# Reading a minibinder's interface, round by round

The starting design is a helical minibinder of 68 residues, set against a bacterial PspA-associated domain-containing protein.

Starting design: QIPLTKKKLDNVLADALDIIHLMENDPERRDKFLTLYVFGINRILKIFREADDPEYDKTIKRLEKLIQ

Target: MIIRIMSEGQYRMPSGHLDQLNDLDAQVVLAVAQGDQAHFQTTYAQMLDFVRQQGEPVAATELVESDVILPAPDLELKEAQQLFKGEGIIPG

Folding the sequences together gives this model.
Amino acid sequence: MIIRIMSEGQYRMPSGHLDQLNDLDAQVVLAVAQGDQAHFQTTYAQMLDFVRQQGEPVAATELVESDVILPAPDLELKEAQQLFKGEGIIPG
Amino acid sequence: QIPLTKKKLDNVLADALDIIHLMENDPERRDKFLTLYVFGINRILKIFREADDPEYDKTIKRLEKLIQ
Repeated sequence: MIIRIMSEGQYRMPSGHLDQLNDLDAQVVLAVAQGDQAHFQTTYAQMLDFVRQQGEPVAATELVESDVILPAPDLELKEAQQLFKGEGIIPG
Repeated sequence: QIPLTKKKLDNVLADALDIIHLMENDPERRDKFLTLYVFGINRILKIFREADDPEYDKTIKRLEKLIQ
């Protein structure tokens, strides 16, 4: 699975991490629905850190298509509320 | 505002080309995540317009067409 973090780059994620990635996505959706800025900031940072730590960086010159596109790390809660309307951003 | 560097603009260009390809070739994913992709495009356009560099004019036009 190829995951892009906007303003940062792409990561290749082994499929064995998809369940945990889906759990983090669900936590982000919950934090956004609750309107809890601190919970959102923490949970979205955790999701991005999981991708960075468990993924292998992909060089921009490889020209690979992304399976998932994640908003930039500086995403604000107000913006997230428009993007996360009950469904996560991880396909499947 | 963070200063624009060549490295940052190269990263933003890579973001743009990926989204363009995805939206042009995967209409089901485009429709499912349209709000997310339009949000990303608008952030990219803001960055490219601030850079004011003709190198990105073609890419700007492609992005604008996708969000019409």

Every structure and outcome here is a computed prediction, and none comes from an experiment.

On binder helix 1, D15 and D18 form salt bridges with target R4, while I19, H21 and L22 meet target M6, E65 and I69, respectively. On helix 2, R29 reaches the target loop at S66 and D67, and R43 pairs with target D74 and E79. Binder F33, L36, Y37, F39 and I44 cover mostly nonpolar surface.

Each round makes replacements in the incumbent, the best design so far. Residues belong to the binder unless marked as the target's.

## Round 1: R to Y at position 29, T to Y at 35

Q: What do tyrosines at positions 29 and 35 of helix 2 do?

A: The variant ranks far lower and is dropped. R29 hydrogen-bonds to the backbone of target S66 and D67, while T35 only grazes target Q82 and L83. The variant cannot be placed reliably, and neither replacement can be singled out.

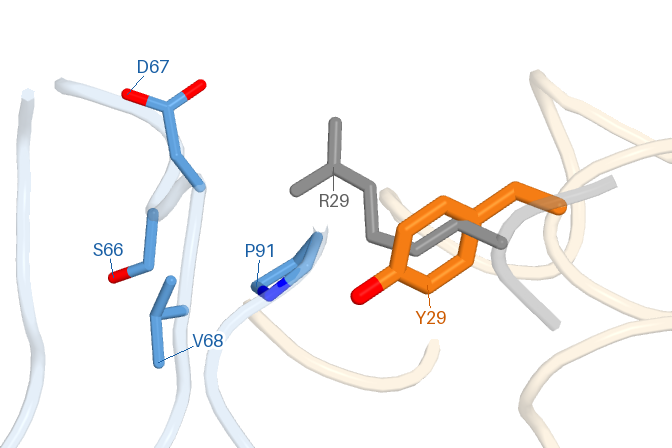
R to Y at position 29, with the old side chain gray, the new one orange, and target S66, D67, V68 and P91 blue. Only one of the repeated predictions is pictured each time, with dashes for its possible hydrogen bonds; a bond that most other predictions lack is treated as absent in the text.

## Round 2: I to F at position 19

Q: How does an aromatic ring fare here on helix 1?

A: It underperforms in silico. F19 keeps isoleucine's contact with target M6 and adds target I69, which Y37 loses. The larger ring may crowd its surroundings, so an added contact need not be a gain.

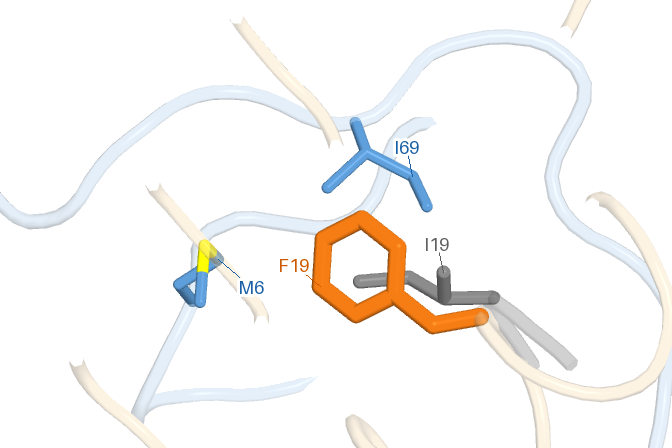
I to F at position 19, beside target M6 and I69.

## Round 3: D to Y at position 18

Q: What follows when this helix 1 aspartate becomes tyrosine?

A: Affinity is expected to fall sharply. D18 pairs with target R4 and hydrogen-bonds to target Q10 and S66, whereas the variant has no dependable placement. A bulky, neutral ring probably cannot reproduce the network of a compact carboxylate.

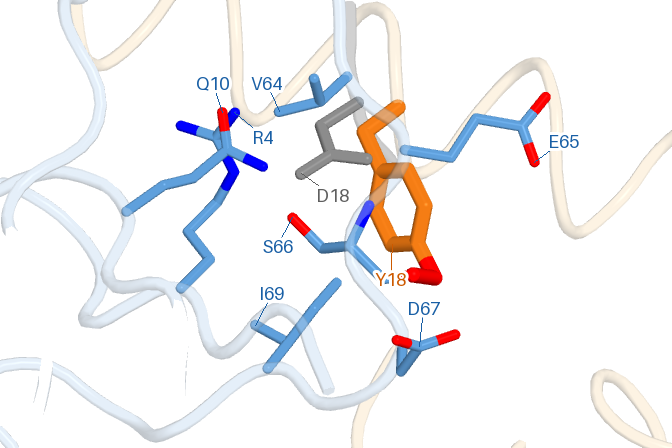
D to Y at position 18, among target R4, Q10 and S66.

## Round 4: D to N at position 15, L to A at 36

Q: What about asparagine on helix 1 with alanine on helix 2?

A: The pair is computed to be highly unfavorable, and its binding geometry is uncertain. Asparagine lacks the charge D15 offers target R4, and alanine lacks the reach of L36 toward target P71 and I89. Either loss could matter.

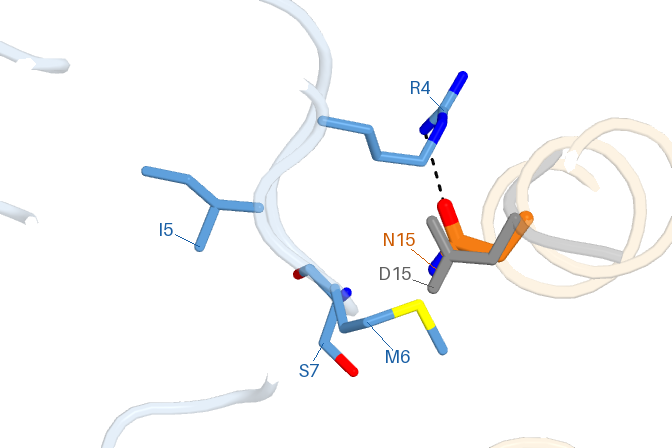
D to N at position 15, near target R4, M6 and S7.

## Round 5: K to Q at position 32, R to P at 43

Q: How does helix 2 take glutamine and proline?

A: The design ranks far lower. K32 has no stable partner, and Q32 merely brushes target E87. P43 loses arginine's salt bridges to target D74 and E79 and, lacking a backbone NH, may distort the helix, though its effect is not isolated.

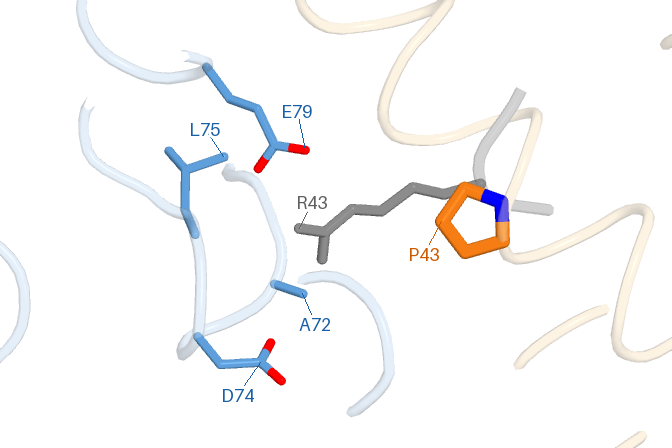
R to P at position 43, near target D74 and E79.

## Round 6: D to L at position 15, R to E at 43

Q: What comes of leucine on helix 1 and a charge reversal on helix 2?

A: Together they underperform badly in silico, with no trustworthy arrangement on the target. Leucine cannot supply the salt bridge from D15 to target R4, and E43 would plausibly repel arginine's former partners, target D74 and E79.

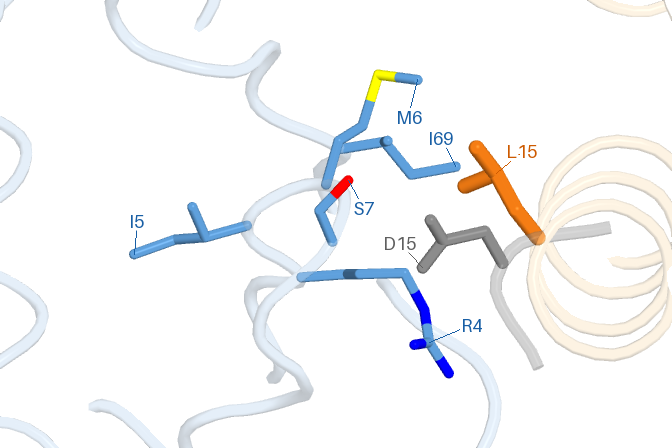
D to L at position 15, near target R4, M6 and S7.

## Round 7: I to F at position 19, H to K at 21

Q: How do phenylalanine and lysine combine on helix 1?

A: They rank lower than the incumbent. F19 again adds target I69 to its contact with target M6. K21 stays against target E65 but loses histidine's hydrogen bond. F19 alone also ranks lower, so lysine offers no evident rescue despite its complementary charge.

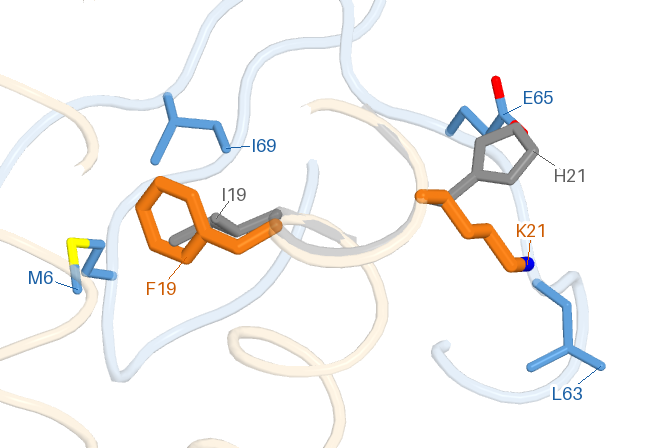
I to F at position 19 and H to K at 21, with target M6, E65 and I69.

## Round 8: L to K at position 36, Y to E at 37

Q: What happens when these helix 2 neighbors become charged?

A: The replacements are expected to reduce affinity greatly. L36 rests on target P71 and I89, and Y37 on target I69. Afterward, K36 has no lasting partner and E37 only skims target E79 and Q82. That nonpolar patch probably cannot repay the cost of stripping water from charges.

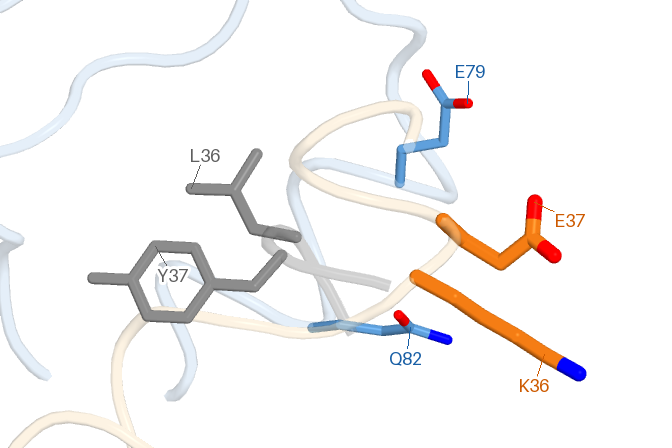
L to K at position 36 and Y to E at 37, near target E79 and Q82, with the old binder overlaid on the new pose.

## Round 9: L to I at position 22

Q: Does exchanging leucine for its isomer on helix 1 matter?

A: Yes, the variant outperforms the start in silico and becomes the incumbent. I22 retains leucine's contact with target I69 and adds target E65, although F33 leaves target P91 and Y37 leaves target I69. Branching nearer the backbone may fit this spot more snugly.

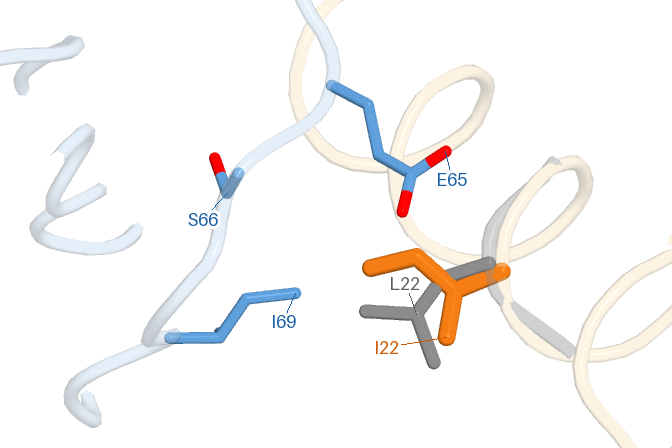
L to I at position 22, beside target E65, S66 and I69.

## Round 10: R to T at position 29, R to Y at 43

Q: What if these helix 2 arginines become threonine and tyrosine?

A: The ranking is about level, so the incumbent stays. T29 gives up a salt bridge to target E65 and backbone hydrogen bonds to target S66 and D67. Y43 trades salt bridges for packing against target M6, S7 and A72. Gains may offset losses.

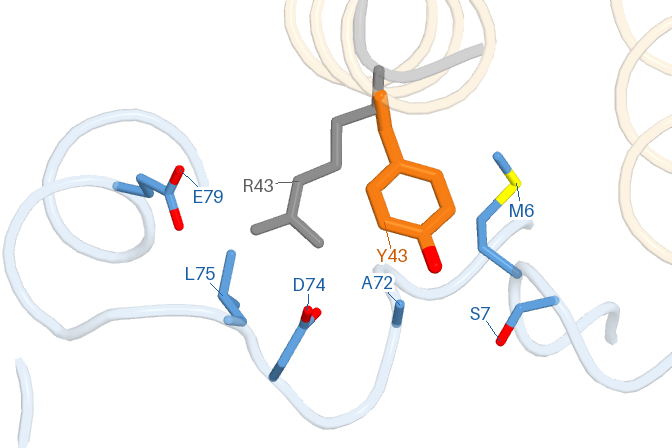
R to Y at position 43, among target M6, S7, A72, D74 and E79.

## Round 11: R to H at position 29, R to I at 43

Q: And if the same arginines become histidine and isoleucine?

A: This pairing ranks far lower. H29 keeps target D67 but loses target E65 and S66. I43 forfeits the salt bridges and, unlike tyrosine, finds no substitute partners. Either change could explain the contrast with round 10.

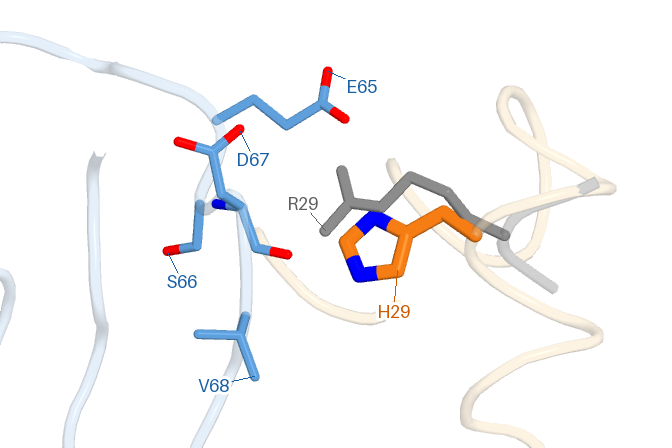
R to H at position 29, near target E65, S66 and D67.

## Round 12: D to M at position 15, D to T at 18

Q: How do methionine and threonine serve in place of these helix 1 aspartates?

A: They are computed to be strongly unfavorable, leaving no credible pose. The carboxylates that pair with target R4 are gone, and their hydrogen bonds to target S7, Q10 and S66 are probably hard to replace.

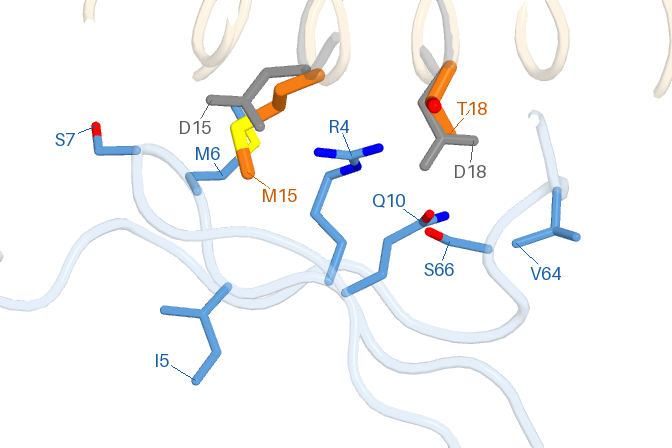
D to M at position 15 and D to T at 18, overlaid on the earlier design's pose near target R4, S7, Q10 and S66.

## Round 13: R to Y at position 29

Q: What does this helix 2 tyrosine do alone?

A: It underperforms by a wide margin in silico. Y29 still leans on target D67 but loses arginine's salt bridge and backbone hydrogen bonds. Round 10 sheds those without net cost, so an awkward fit of the ring may also contribute.

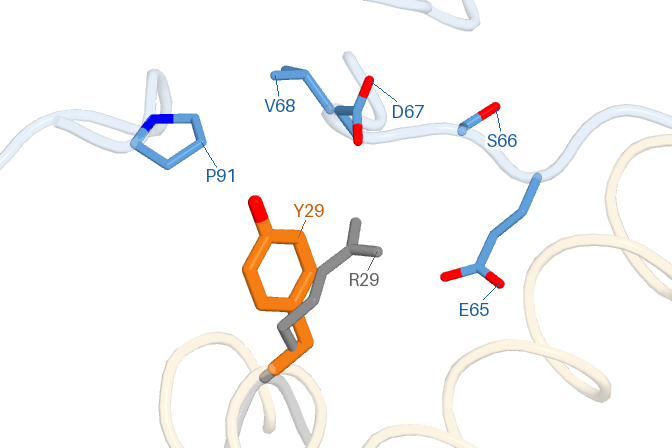
R to Y at position 29, near target E65, S66, D67 and P91.

## Round 14: F to N at position 33, E to K at 55

Q: What results from asparagine on helix 2 and lysine on helix 3?

A: The pair ranks higher and is carried forward. N33 gives up phenylalanine's contact with target I89, and position 55 has no regular target partner before or after. D26 no longer sits close to target E65, perhaps easing repulsion, but the contacts do not clearly explain the gain.

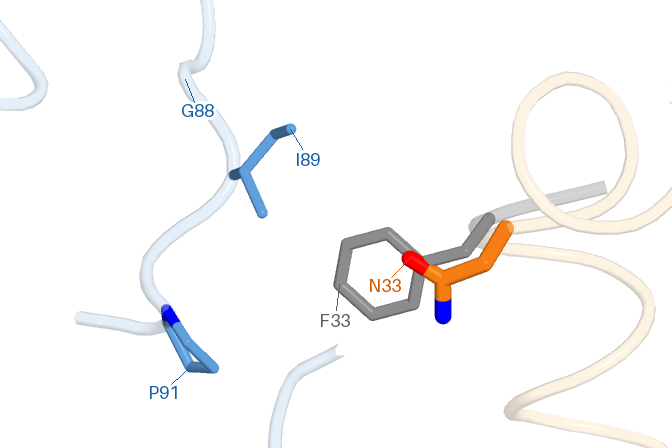
F to N at position 33, near target G88, I89 and P91.

## Round 15: A to E at position 14

Q: What does another acid on helix 1 change?

A: Predicted affinity is essentially unchanged, and alanine stays. A14 lies at the fringe of target R4 and A60. E14 settles against target A60 but forms no salt bridge with target R4, which may be why its charge adds little.

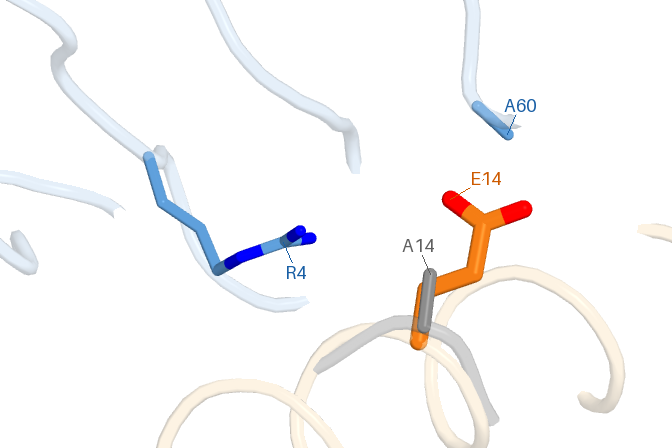
A to E at position 14, beside target R4 and A60.

## Round 16: D to V at position 15, I to W at 19

Q: How does helix 1 fare with valine and tryptophan?

A: The variant ranks far below the incumbent, and its placement is unresolved. Valine cannot bond to target R4 and S7 as D15 does, and tryptophan may be too large where I19 meets target M6.

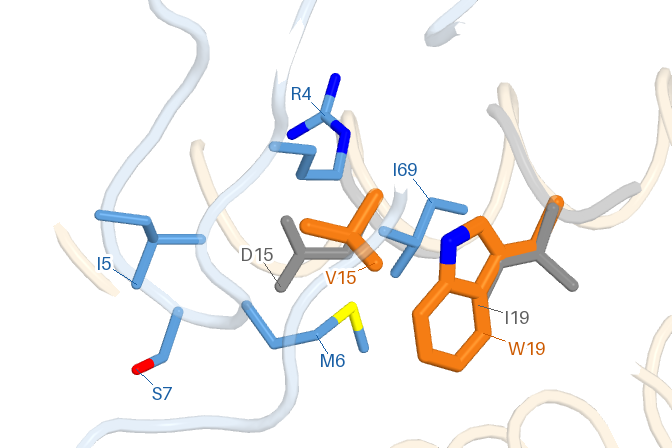
D to V at position 15 and I to W at 19, overlaid on the earlier design's pose near target R4, M6, S7 and I69.

## Round 17: K to Y at position 8, R to L at 29

Q: What about tyrosine on helix 1 with leucine on helix 2?

A: The pair is expected to enhance affinity and joins the incumbent. Y8 lies against target S7, where K8 has no steady partner. L29 loses arginine's polar bonds and hardly reaches the target loop, while I19 and Y37 gain target I69. The new packing may outweigh the losses, but neither replacement earns sole credit.

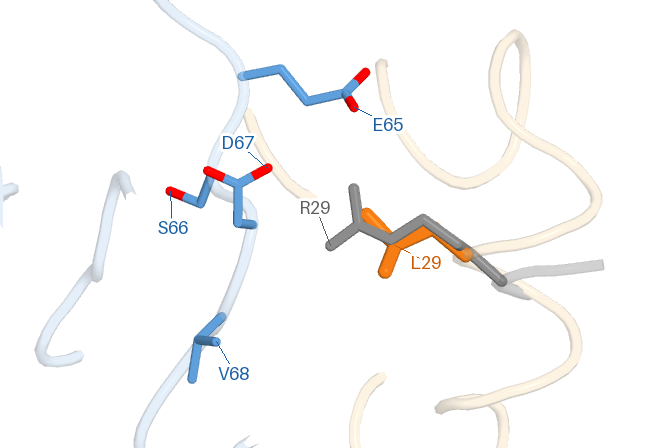
R to L at position 29, near target E65, S66 and D67.

## Round 18: T to V at position 35, F to N at 39

Q: What do valine and asparagine do on helix 2?

A: They rank about even with the incumbent and are not kept. V35, like threonine, only brushes target Q82 and L83. N39 loses phenylalanine's contact with target L75, keeps target L83 and hydrogen-bonds to target E79, plausibly a fair exchange.

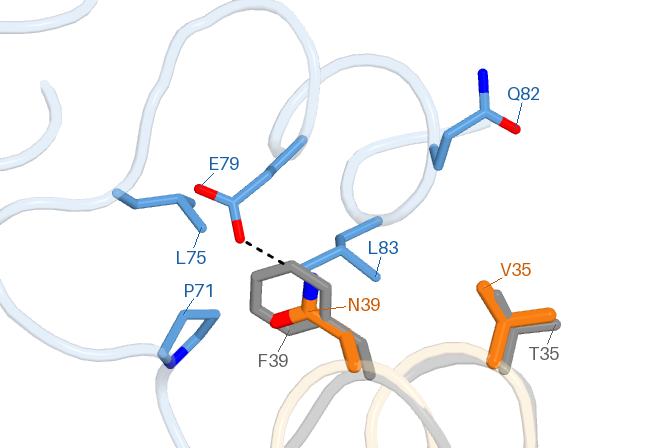
F to N at position 39 and T to V at 35, with target L75, E79, Q82 and L83.

## Round 19: H to N at position 21

Q: How does asparagine compare with this helix 1 histidine?

A: It is computed to be roughly neutral, and histidine remains. N21 no longer nestles against target E65 but preserves the hydrogen bond, suggesting that the ring itself contributes little.

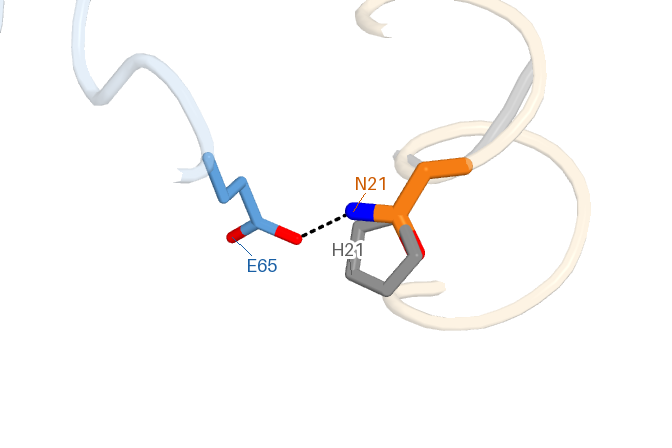
H to N at position 21, beside target E65.

## The resulting design and what the target wants

The best design overall is the incumbent from round 17, which ranks far above the start and has a confidently predicted interface. It carries K to Y at position 8, L to I at 22, R to L at 29, F to N at 33 and E to K at 55.

Final design: QIPLTKKYLDNVLADALDIIHIMENDPELRDKNLTLYVFGINRILKIFREADDPKYDKTIKRLEKLIQ

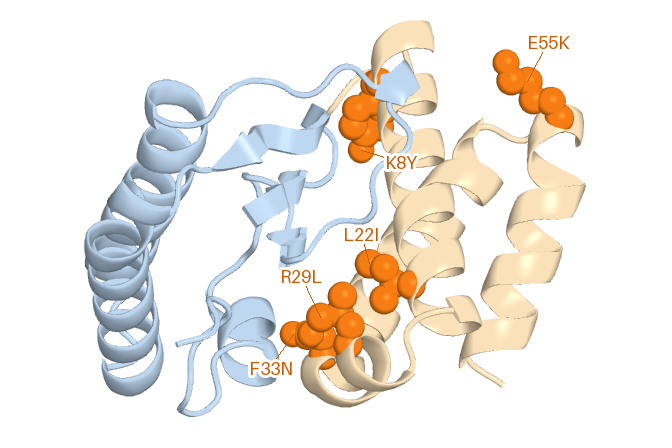
The final complex, with the target pale blue, the binder pale orange, and side chains that differ from the start as orange spheres.

Above all, the predictions favor aspartates at positions 15 and 18, paired with target R4 and hydrogen-bonded around it. Every variant lacking either ranks far lower, although only position 18 is tested alone.

They also favor well-fitted nonpolar packing: isoleucine at 19 and 22, L36 against target P71, L83 and I89, and Y37 against target I69. I44 covers target M6 but is never varied. Y8 with L29, and N33 with K55, are favored as pairs.

Other positions allow some choice. Histidine or asparagine at 21 can hydrogen-bond to target E65, and position 39 accepts phenylalanine or, alongside V35, asparagine. Position 43 appears to need a side chain that engages the target, whether arginine at target D74 or, alongside T29, tyrosine on nearby surface.

The predictions argue against aromatic bulk at 19 and tyrosine at 29. On the less direct evidence of paired replacements, they also disfavor charges at 36 and 37, and proline, glutamate or isoleucine at 43.